# Fitting a nanobody to a ribonuclease P protein

A leucine at the end of a helix offered a greasy foothold among the charged side chains of this target, the protein component of ribonuclease P from Alphaproteobacteria. The binding effects described here, like the structures behind them, were computed rather than measured.

Target sequence: MASTCGRLKKRPEFLRVANHGSRSVMRGLVLQSAQRHGEDDDEPRIGFTVSKKVGNAVRRNRARRRLKAIADMLAPELAKAGCDYVIVGRYSAADRPFEKLVSDMRRAFLDPNPQRGRR

Starting nanobody: EVQLVESGGGLVQTGGSLRLSCTASGSLSRFSVIGWYRQVPGTQYELVAGIFRSGKTFYEDSVKGRFTISRDNAKNTLYLQMNSLKPEDTGMYYCAGRRKSTQEFSWGQGTQVTVSS

The two are predicted to dock like this:
Amino acid sequence: MASTCGRLKKRPEFLRVANHGSRSVMRGLVLQSAQRHGEDDDEPRIGFTVSKKVGNAVRRNRARRRLKAIADMLAPELAKAGCDYVIVGRYSAADRPFEKLVSDMRRAFLDPNPQRGRR
Amino acid sequence: EVQLVESGGGLVQTGGSLRLSCTASGSLSRFSVIGWYRQVPGTQYELVAGIFRSGKTFYEDSVKGRFTISRDNAKNTLYLQMNSLKPEDTGMYYCAGRRKSTQEFSWGQGTQVTVSS
Repeated sequence: MASTCGRLKKRPEFLRVANHGSRSVMRGLVLQSAQRHGEDDDEPRIGFTVSKKVGNAVRRNRARRRLKAIADMLAPELAKAGCDYVIVGRYSAADRPFEKLVSDMRRAFLDPNPQRGRR
Repeated sequence: EVQLVESGGGLVQTGGSLRLSCTASGSLSRFSVIGWYRQVPGTQYELVAGIFRSGKTFYEDSVKGRFTISRDNAKNTLYLQMNSLKPEDTGMYYCAGRRKSTQEFSWGQGTQVTVSS
């Protein structure tokens, strides 16, 4: 059982996923995903961003913490090998009931028809 | 590849029950997760319930307590017991699983569930 997910930390990695991946939009978050090219490593990697529309730094940090906690719960079974993901906290991510935010993320990972980017 | 065939849909009155079946052409163990989605034409698919390879189940809030997902690995069959049906449960129900090997979804053709008031 894969017990760990790597992290995306570098801006070019975030941009690649946003520009060349697919996306699933939910009320509390957007999940962007892209298959890696030319890698030997199958470990999924997840990055987090939070829209400035969420609010001030305190609210954005809250949203980030909640999204990271949920991803730690769900990614071991749901993140696909060889994929990079970016979870974008939307306006409601700091305040949406926890159970609904979990449902958002599960639905996003399990979206059978994510919207493909044109890029 | 793996084929999924749904059955058990139909017309039922509010408060009634239906049991959906999904028979796979091969072992269900090929899926990391398999479950049910529903759609009213012109809308997005809604995840309803699923079961991980581990046996752990999950349900969307709108059906929790009313629907039960289960599987029979010997018969390669997934079930959805739907109780206390409401008009908003009306839709085309699809069996779909994410294959462990390719990480792509396999889909059935769907079975219609219609709940009259």

Numbering runs sequentially along each chain, without an antibody scheme. That leucine, the target's Leu110, initially touched binder Val33, Leu47, Phe58 and Phe105. Nearby, the target's Glu77 and Leu78 met the binder's CDR2 loop, and its Lys80 met CDR3.

Every replacement below was made in the binder. Each candidate was built from and compared with the reference, the best design up to that point.

## Candidate 1

Phe52 to Arg, with Gln103 to Glu, sent computed binding sharply down. Phe52 had rested against the target's Glu77 and Leu78, and Gln103 against its Lys80. Although the new charges looked complementary, no reliable complex emerged, perhaps because the aromatic ring was missed.

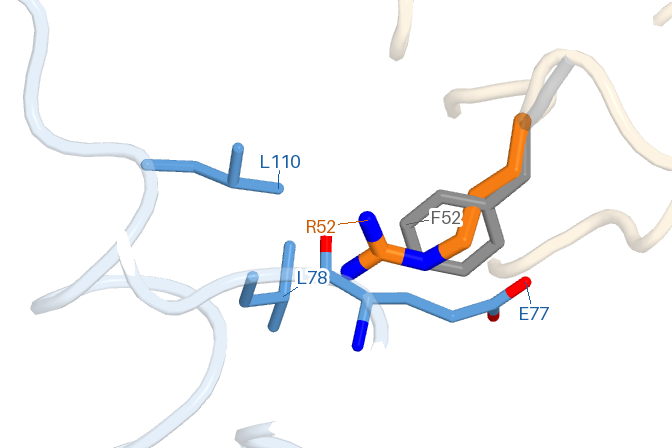
Phe52 to Arg, overlaid on the earlier pose near Glu77, Leu78 and Leu110, with the old side chain gray, the new one orange and target residues blue. Throughout, dashed lines are the polar contacts of just the one model drawn; the text goes by what most predictions agree on, which may be fewer bonds.

## Candidate 2

With Lys100 to Arg and Gln103 to Gly, predicted affinity was higher. Neither residue at CDR3 position 100 held a steady contact, and glycine gave up most of glutamine's packing on the target's Lys80. The contacts did not explain the gain, but both replacements entered the reference.

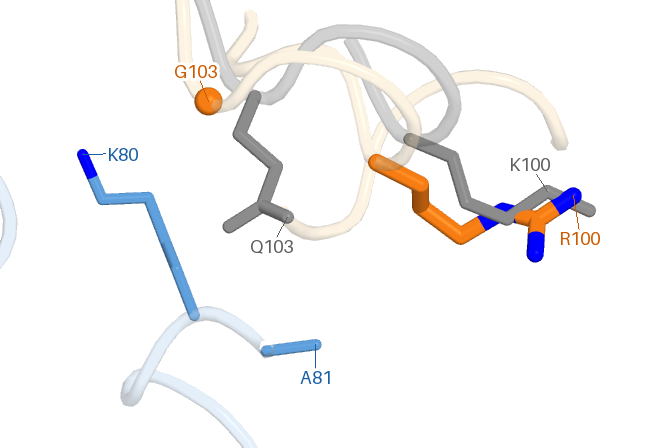
Gln103 to Gly and Lys100 to Arg, beside target Lys80 and Ala81.

## Candidate 3

Val33 to Leu was expected to make a much weaker binder. This CDR1 valine had packed against the target's Leu110, and with leucine there was no trustworthy pose. The chemistry stayed hydrophobic, so length or branching was the likely problem.

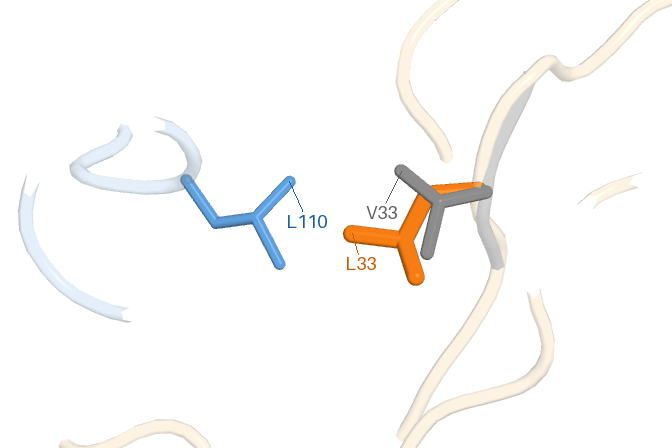
Val33 to Leu, overlaid on the earlier pose beside target Leu110.

## Candidate 4

After Ser32 to Gly, Ser54 to Arg and Phe105 to His, the modelled interface deteriorated greatly. Position 32 remained without steady contacts, while Arg54 turned a hydrogen bond with the target's Glu77 into a salt bridge. In CDR3, His105 still touched target Pro112 but traded packing on Leu110 for a backbone hydrogen bond. The new polar links may have been poor compensation for that hydrophobic contact.

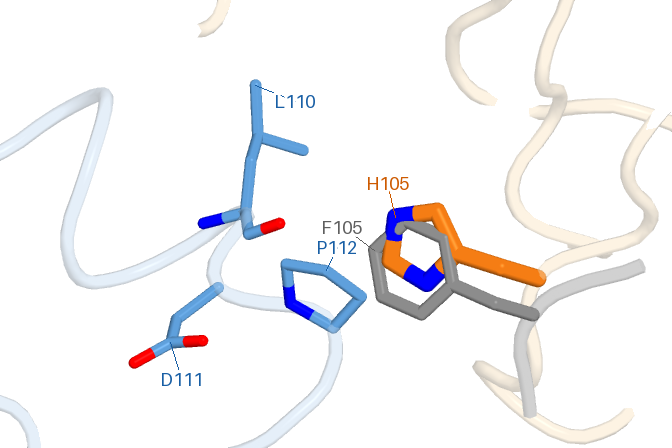
Phe105 to His, near target Leu110, Asp111 and Pro112.

## Candidate 5

Phe52 to Tyr raised computed binding. The ring kept its place against the target's Glu77 and Leu78 and added a hydrogen bond to its Arg106. Tyrosine's hydroxyl apparently reached a polar partner at no cost to packing, and Tyr52 was carried forward.

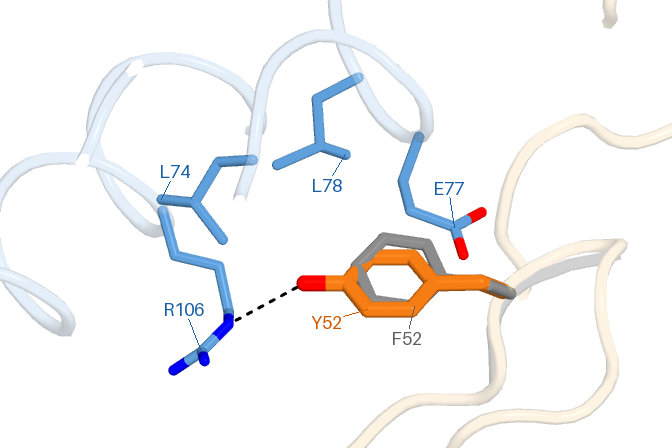
Phe52 to Tyr, among target Leu74, Glu77, Leu78 and Arg106.

## Candidate 6

Phe58 to Tyr left predicted affinity far lower. Both rings packed on the target's Arg106 and Leu110, so the contacts gave no clear reason. This CDR2 hydroxyl gained no hydrogen bond to the target, and burying it unpaired could have been costly.

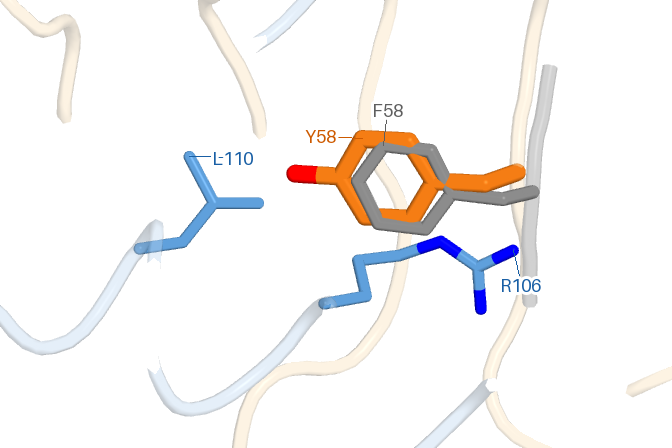
Phe58 to Tyr, against target Arg106 and Leu110.

## Candidate 7

The pairing of Ser29 to Leu and Ser32 to Ala was inferior by the score. CDR1 position 29 had no stable contact either way, and alanine lost serine's faint touch on the target's Glu77. Such small differences left the decline largely unexplained.

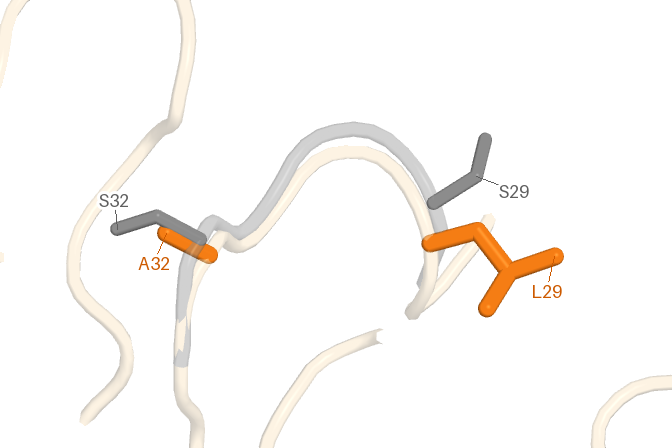
Ser32 to Ala and Ser29 to Leu, with no target residue close enough to draw.

## Candidate 8

Lys56 to Arg, together with Phe105 to Val, brought computed binding down steeply. Lys56 in CDR2 had only grazed the target's Glu77, whereas Phe105 had covered its Leu110 and Pro112. The variant found no dependable pose, with the lost ring the likelier cause.

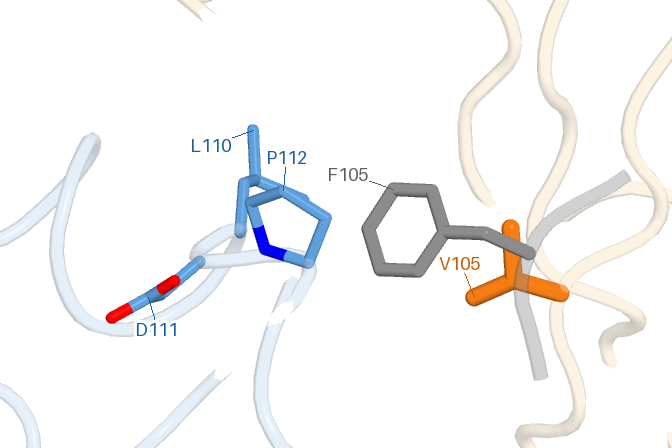
Phe105 to Val, near target Leu110, Asp111 and Pro112.

## Candidate 9

With Val33 to Trp and Phe58 to Arg, the nanobody was expected to be a far weaker binder. Both original residues had touched the target's Leu110, and the complex became uncertain without them. Tryptophan may have crowded that spot, while arginine would have put positive charge beside target Arg106.

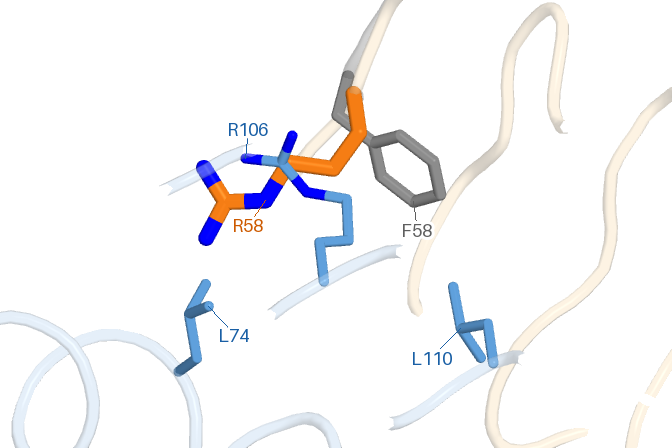
Phe58 to Arg, overlaid on the earlier pose near target Leu74, Arg106 and Leu110.

## Candidate 10

Combining Tyr52 to Asp, Phe58 to Val and Gly103 to Asp made predicted affinity much lower. No credible pose remained. Both CDR2 rings that had engaged the target's Arg106 were gone, and Asp52 risked repelling its Glu77. The effect of Asp103, where glycine had brushed target Lys80, could not be separated.

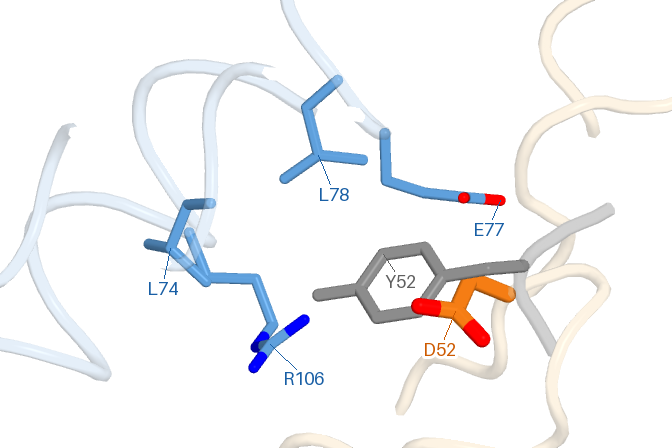
Tyr52 to Asp, near target Leu74, Glu77, Leu78 and Arg106.

## Candidate 11

Ser54 to Lys and Phe105 to Leu caused the modelled interface to deteriorate severely. Serine had hydrogen-bonded to the target's Glu77, and phenylalanine had lain on its Leu110 and Pro112. Lysine's charge and leucine's hydrophobicity seemed suited to those partners, yet the binder could not be placed with confidence.

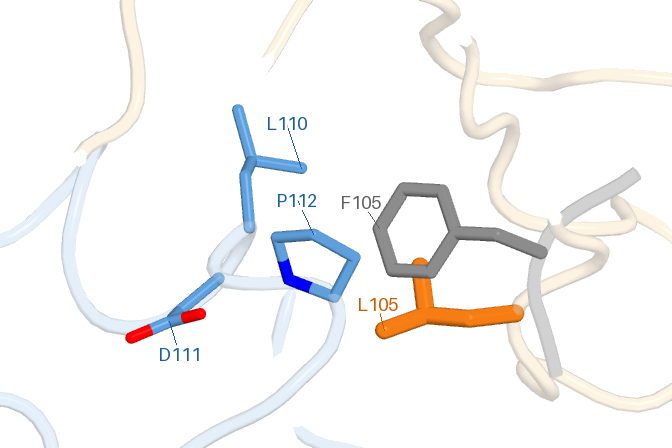
Phe105 to Leu, beside target Leu110, Asp111 and Pro112.

## Candidate 12

Computed binding fell a long way with Tyr52 to Glu and Phe58 to Leu. Again both CDR2 rings were removed, and no convincing complex formed. Flexible side chains probably could not reproduce their flat packing across the target's Glu77, Leu78, Arg106 and Leu110.

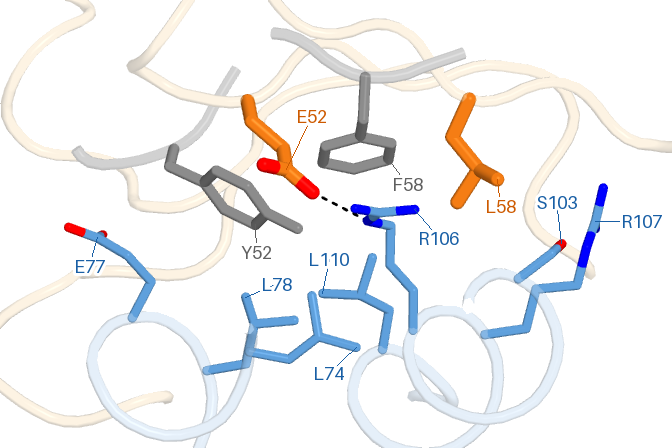
Tyr52 to Glu and Phe58 to Leu, with target residues including Glu77, Leu78, Arg106 and Leu110.

## Candidate 13

Phe105 to Val, this time alone, was far inferior by the score. Valine, apparently too short, lost steady contact with the target's Leu110 and Pro112. Elsewhere, binder Val33 shifted from Leu110 to Leu78, Tyr45 picked up Pro112, and Glu60 lost its hydrogen bond to target Ser103. This replacement was therefore harmful even without Arg56.

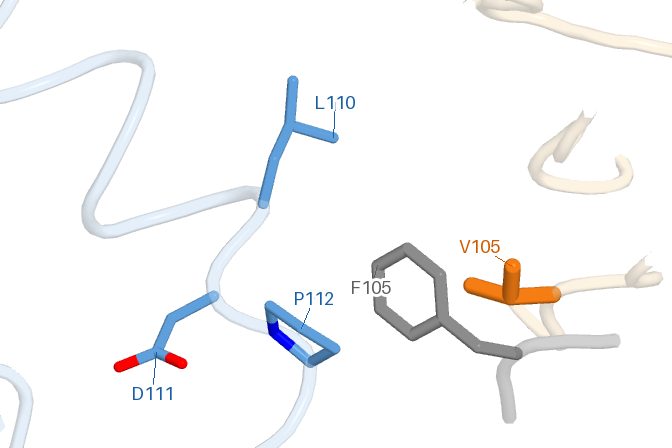
Phe105 to Val, with target Leu110, Asp111 and Pro112.

## Candidate 14

With Arg98 to Tyr and Arg99 to Tyr in CDR3, the modelled interface improved. Arg98 had packed on the target's Lys80 and hydrogen-bonded to the backbone of Leu78 and Phe109. Tyr98 kept the Leu78 bond and packed on both Leu78 and Leu110, plausibly a better match for that hydrophobic patch. Position 99 made no steady contact before or after.

Binder Ser32 and Arg100 also gained hydrogen bonds to the backbone of target Glu77 and Pro76, respectively, while Ser54 let go of Glu77 and Phe58 of Leu110. Both tyrosines joined the reference, their separate contributions unknown.

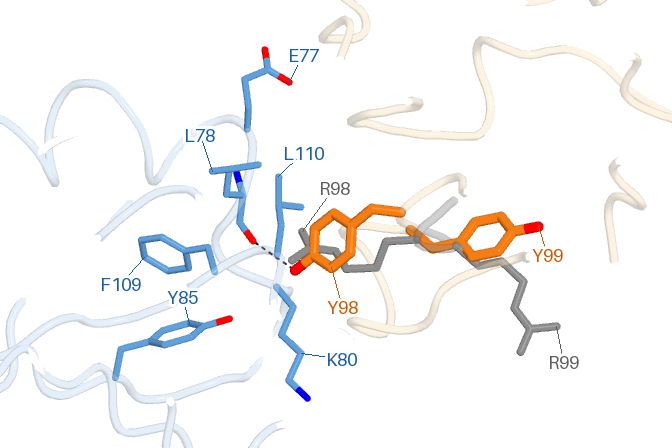
Arg98 to Tyr and Arg99 to Tyr, with target residues including Leu78, Lys80, Phe109 and Leu110.

## Candidate 15

Ser29 to Leu, Ser54 to Thr and Glu104 to Gln together gave higher predicted affinity. Thr54 came lightly against the target's Glu77, while positions 29 and 104 still had no lasting contact. The contacts offered little explanation, and Leu29 had also appeared in the weaker candidate 7. All three were retained.

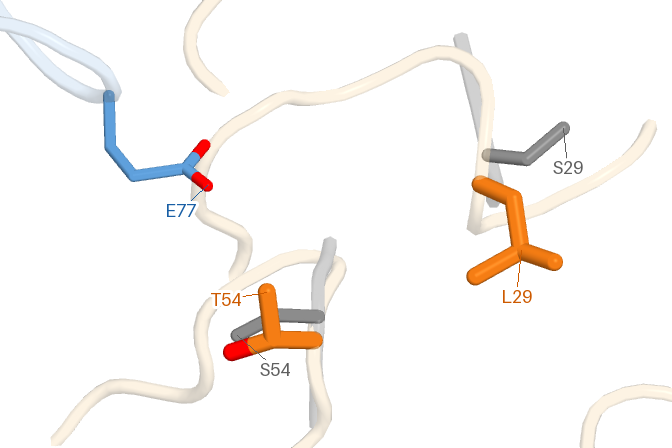
Ser54 to Thr and Ser29 to Leu, with target Glu77.

## Candidate 16

Under Arg100 to Lys, Ser101 to Lys and Gly103 to Glu, computed binding went down. Lys100 preserved arginine's packing on target residues 77 to 79 and its hydrogen bond to the Pro76 backbone, but lost those to Ala79 and Ala81. Position 101 swapped a faint touch on Ala81 for one on the target's Lys80. Glu103 packed on Lys80 and hydrogen-bonded to target Tyr85, but such gains may not have offset the lost backbone bonds.

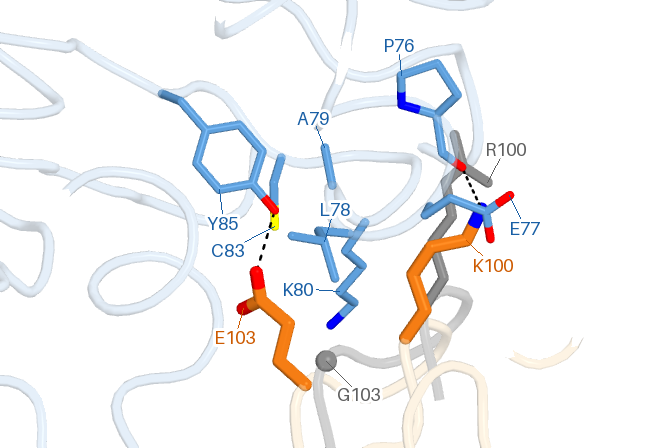
Arg100 to Lys and Gly103 to Glu, with target residues including Pro76, Ala79, Lys80 and Tyr85.

## Candidate 17

Phe105 to Leu on its own was expected to give a much weaker binder. Packing on the target's Leu110 and Pro112 gave way to an unreliable pose. As with valine, hydrophobicity seemed insufficient without the broad ring.

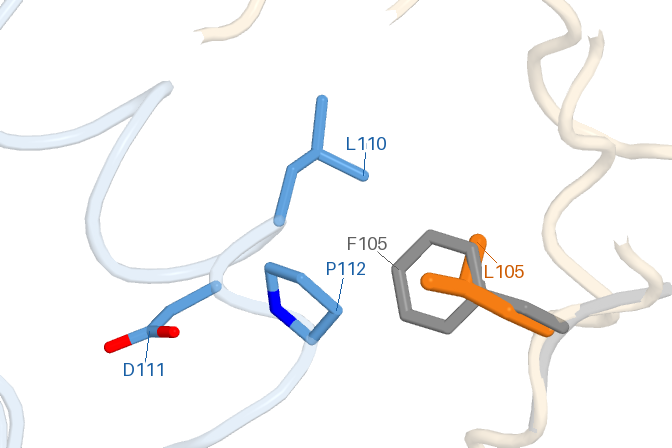
Phe105 to Leu, overlaid on the earlier pose near target Leu110, Asp111 and Pro112.

## Candidate 18

Predicted affinity was drastically lower with Tyr98 to Phe, Thr102 to Ile and Phe105 to Glu. No pose was dependable. Phe98 lacked the hydroxyl for bonding to the target's Leu78 backbone, and Thr102 had only skimmed its Lys80. Glu105 put charge where a ring had covered Leu110 and Pro112, a likely contributor given earlier results there.

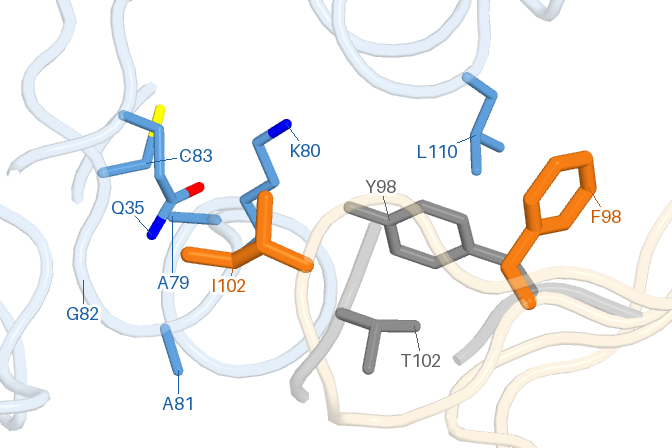
Tyr98 to Phe and Thr102 to Ile, overlaid on the earlier pose near target residues including Lys80, Ala81 and Leu110.

## Candidate 19

Phe58 to Pro drove computed binding far down. The binder no longer settled convincingly on the target. Proline removed the flat face that had lain against the target's Arg106 and may also have distorted the binder's backbone.

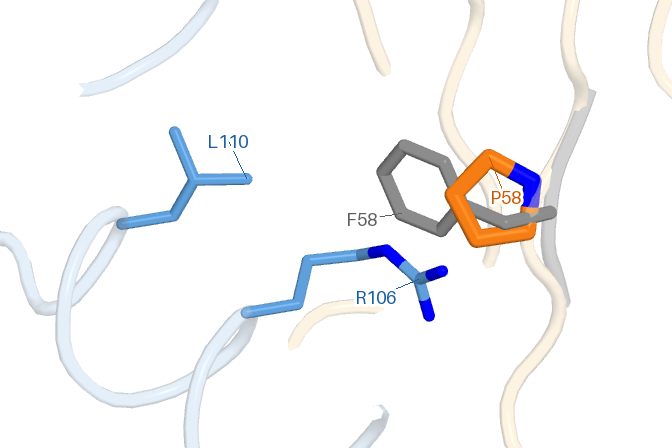
Phe58 to Pro, overlaid on the earlier pose beside target Arg106 and Leu110.

## What this target wants

Candidate 15 was the best overall, with a confidently modelled interface and far higher predicted affinity than the start. It carried Leu29, Tyr52, Thr54, Tyr98, Tyr99, Arg100, Gly103 and Gln104.

Final nanobody: EVQLVESGGGLVQTGGSLRLSCTASGSLLRFSVIGWYRQVPGTQYELVAGIYRTGKTFYEDSVKGRFTISRDNAKNTLYLQMNSLKPEDTGMYYCAGYYRSTGQFSWGQGTQVTVSS

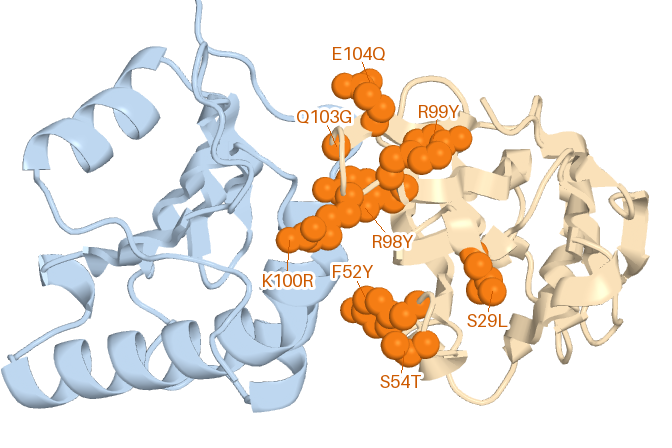
The final complex, with the target pale blue, the binder pale orange and side chains changed from the start as orange spheres.

The predictions favored aromatic cover over the target's Leu78, Leu110 and Pro112. Binder Phe105 and Tyr98 supplied it, supported by framework Tyr37, Tyr45, Leu47 and Trp107. In CDR2, the preference was for tyrosine at 52, where it could hydrogen-bond to target Arg106, and phenylalanine at 58.

The favored polar contacts mostly reached the target's backbone: Ser32 to Glu77, Tyr37 to Leu110, Tyr98 to Leu78, and Arg100 to Pro76, Ala79 and Ala81. Framework Asp61 added a salt bridge with the target's Lys100.

The predictions argued against enlarging binder Val33, replacing Phe58 or Phe105 even conservatively, and giving up a ring for a charge at position 52.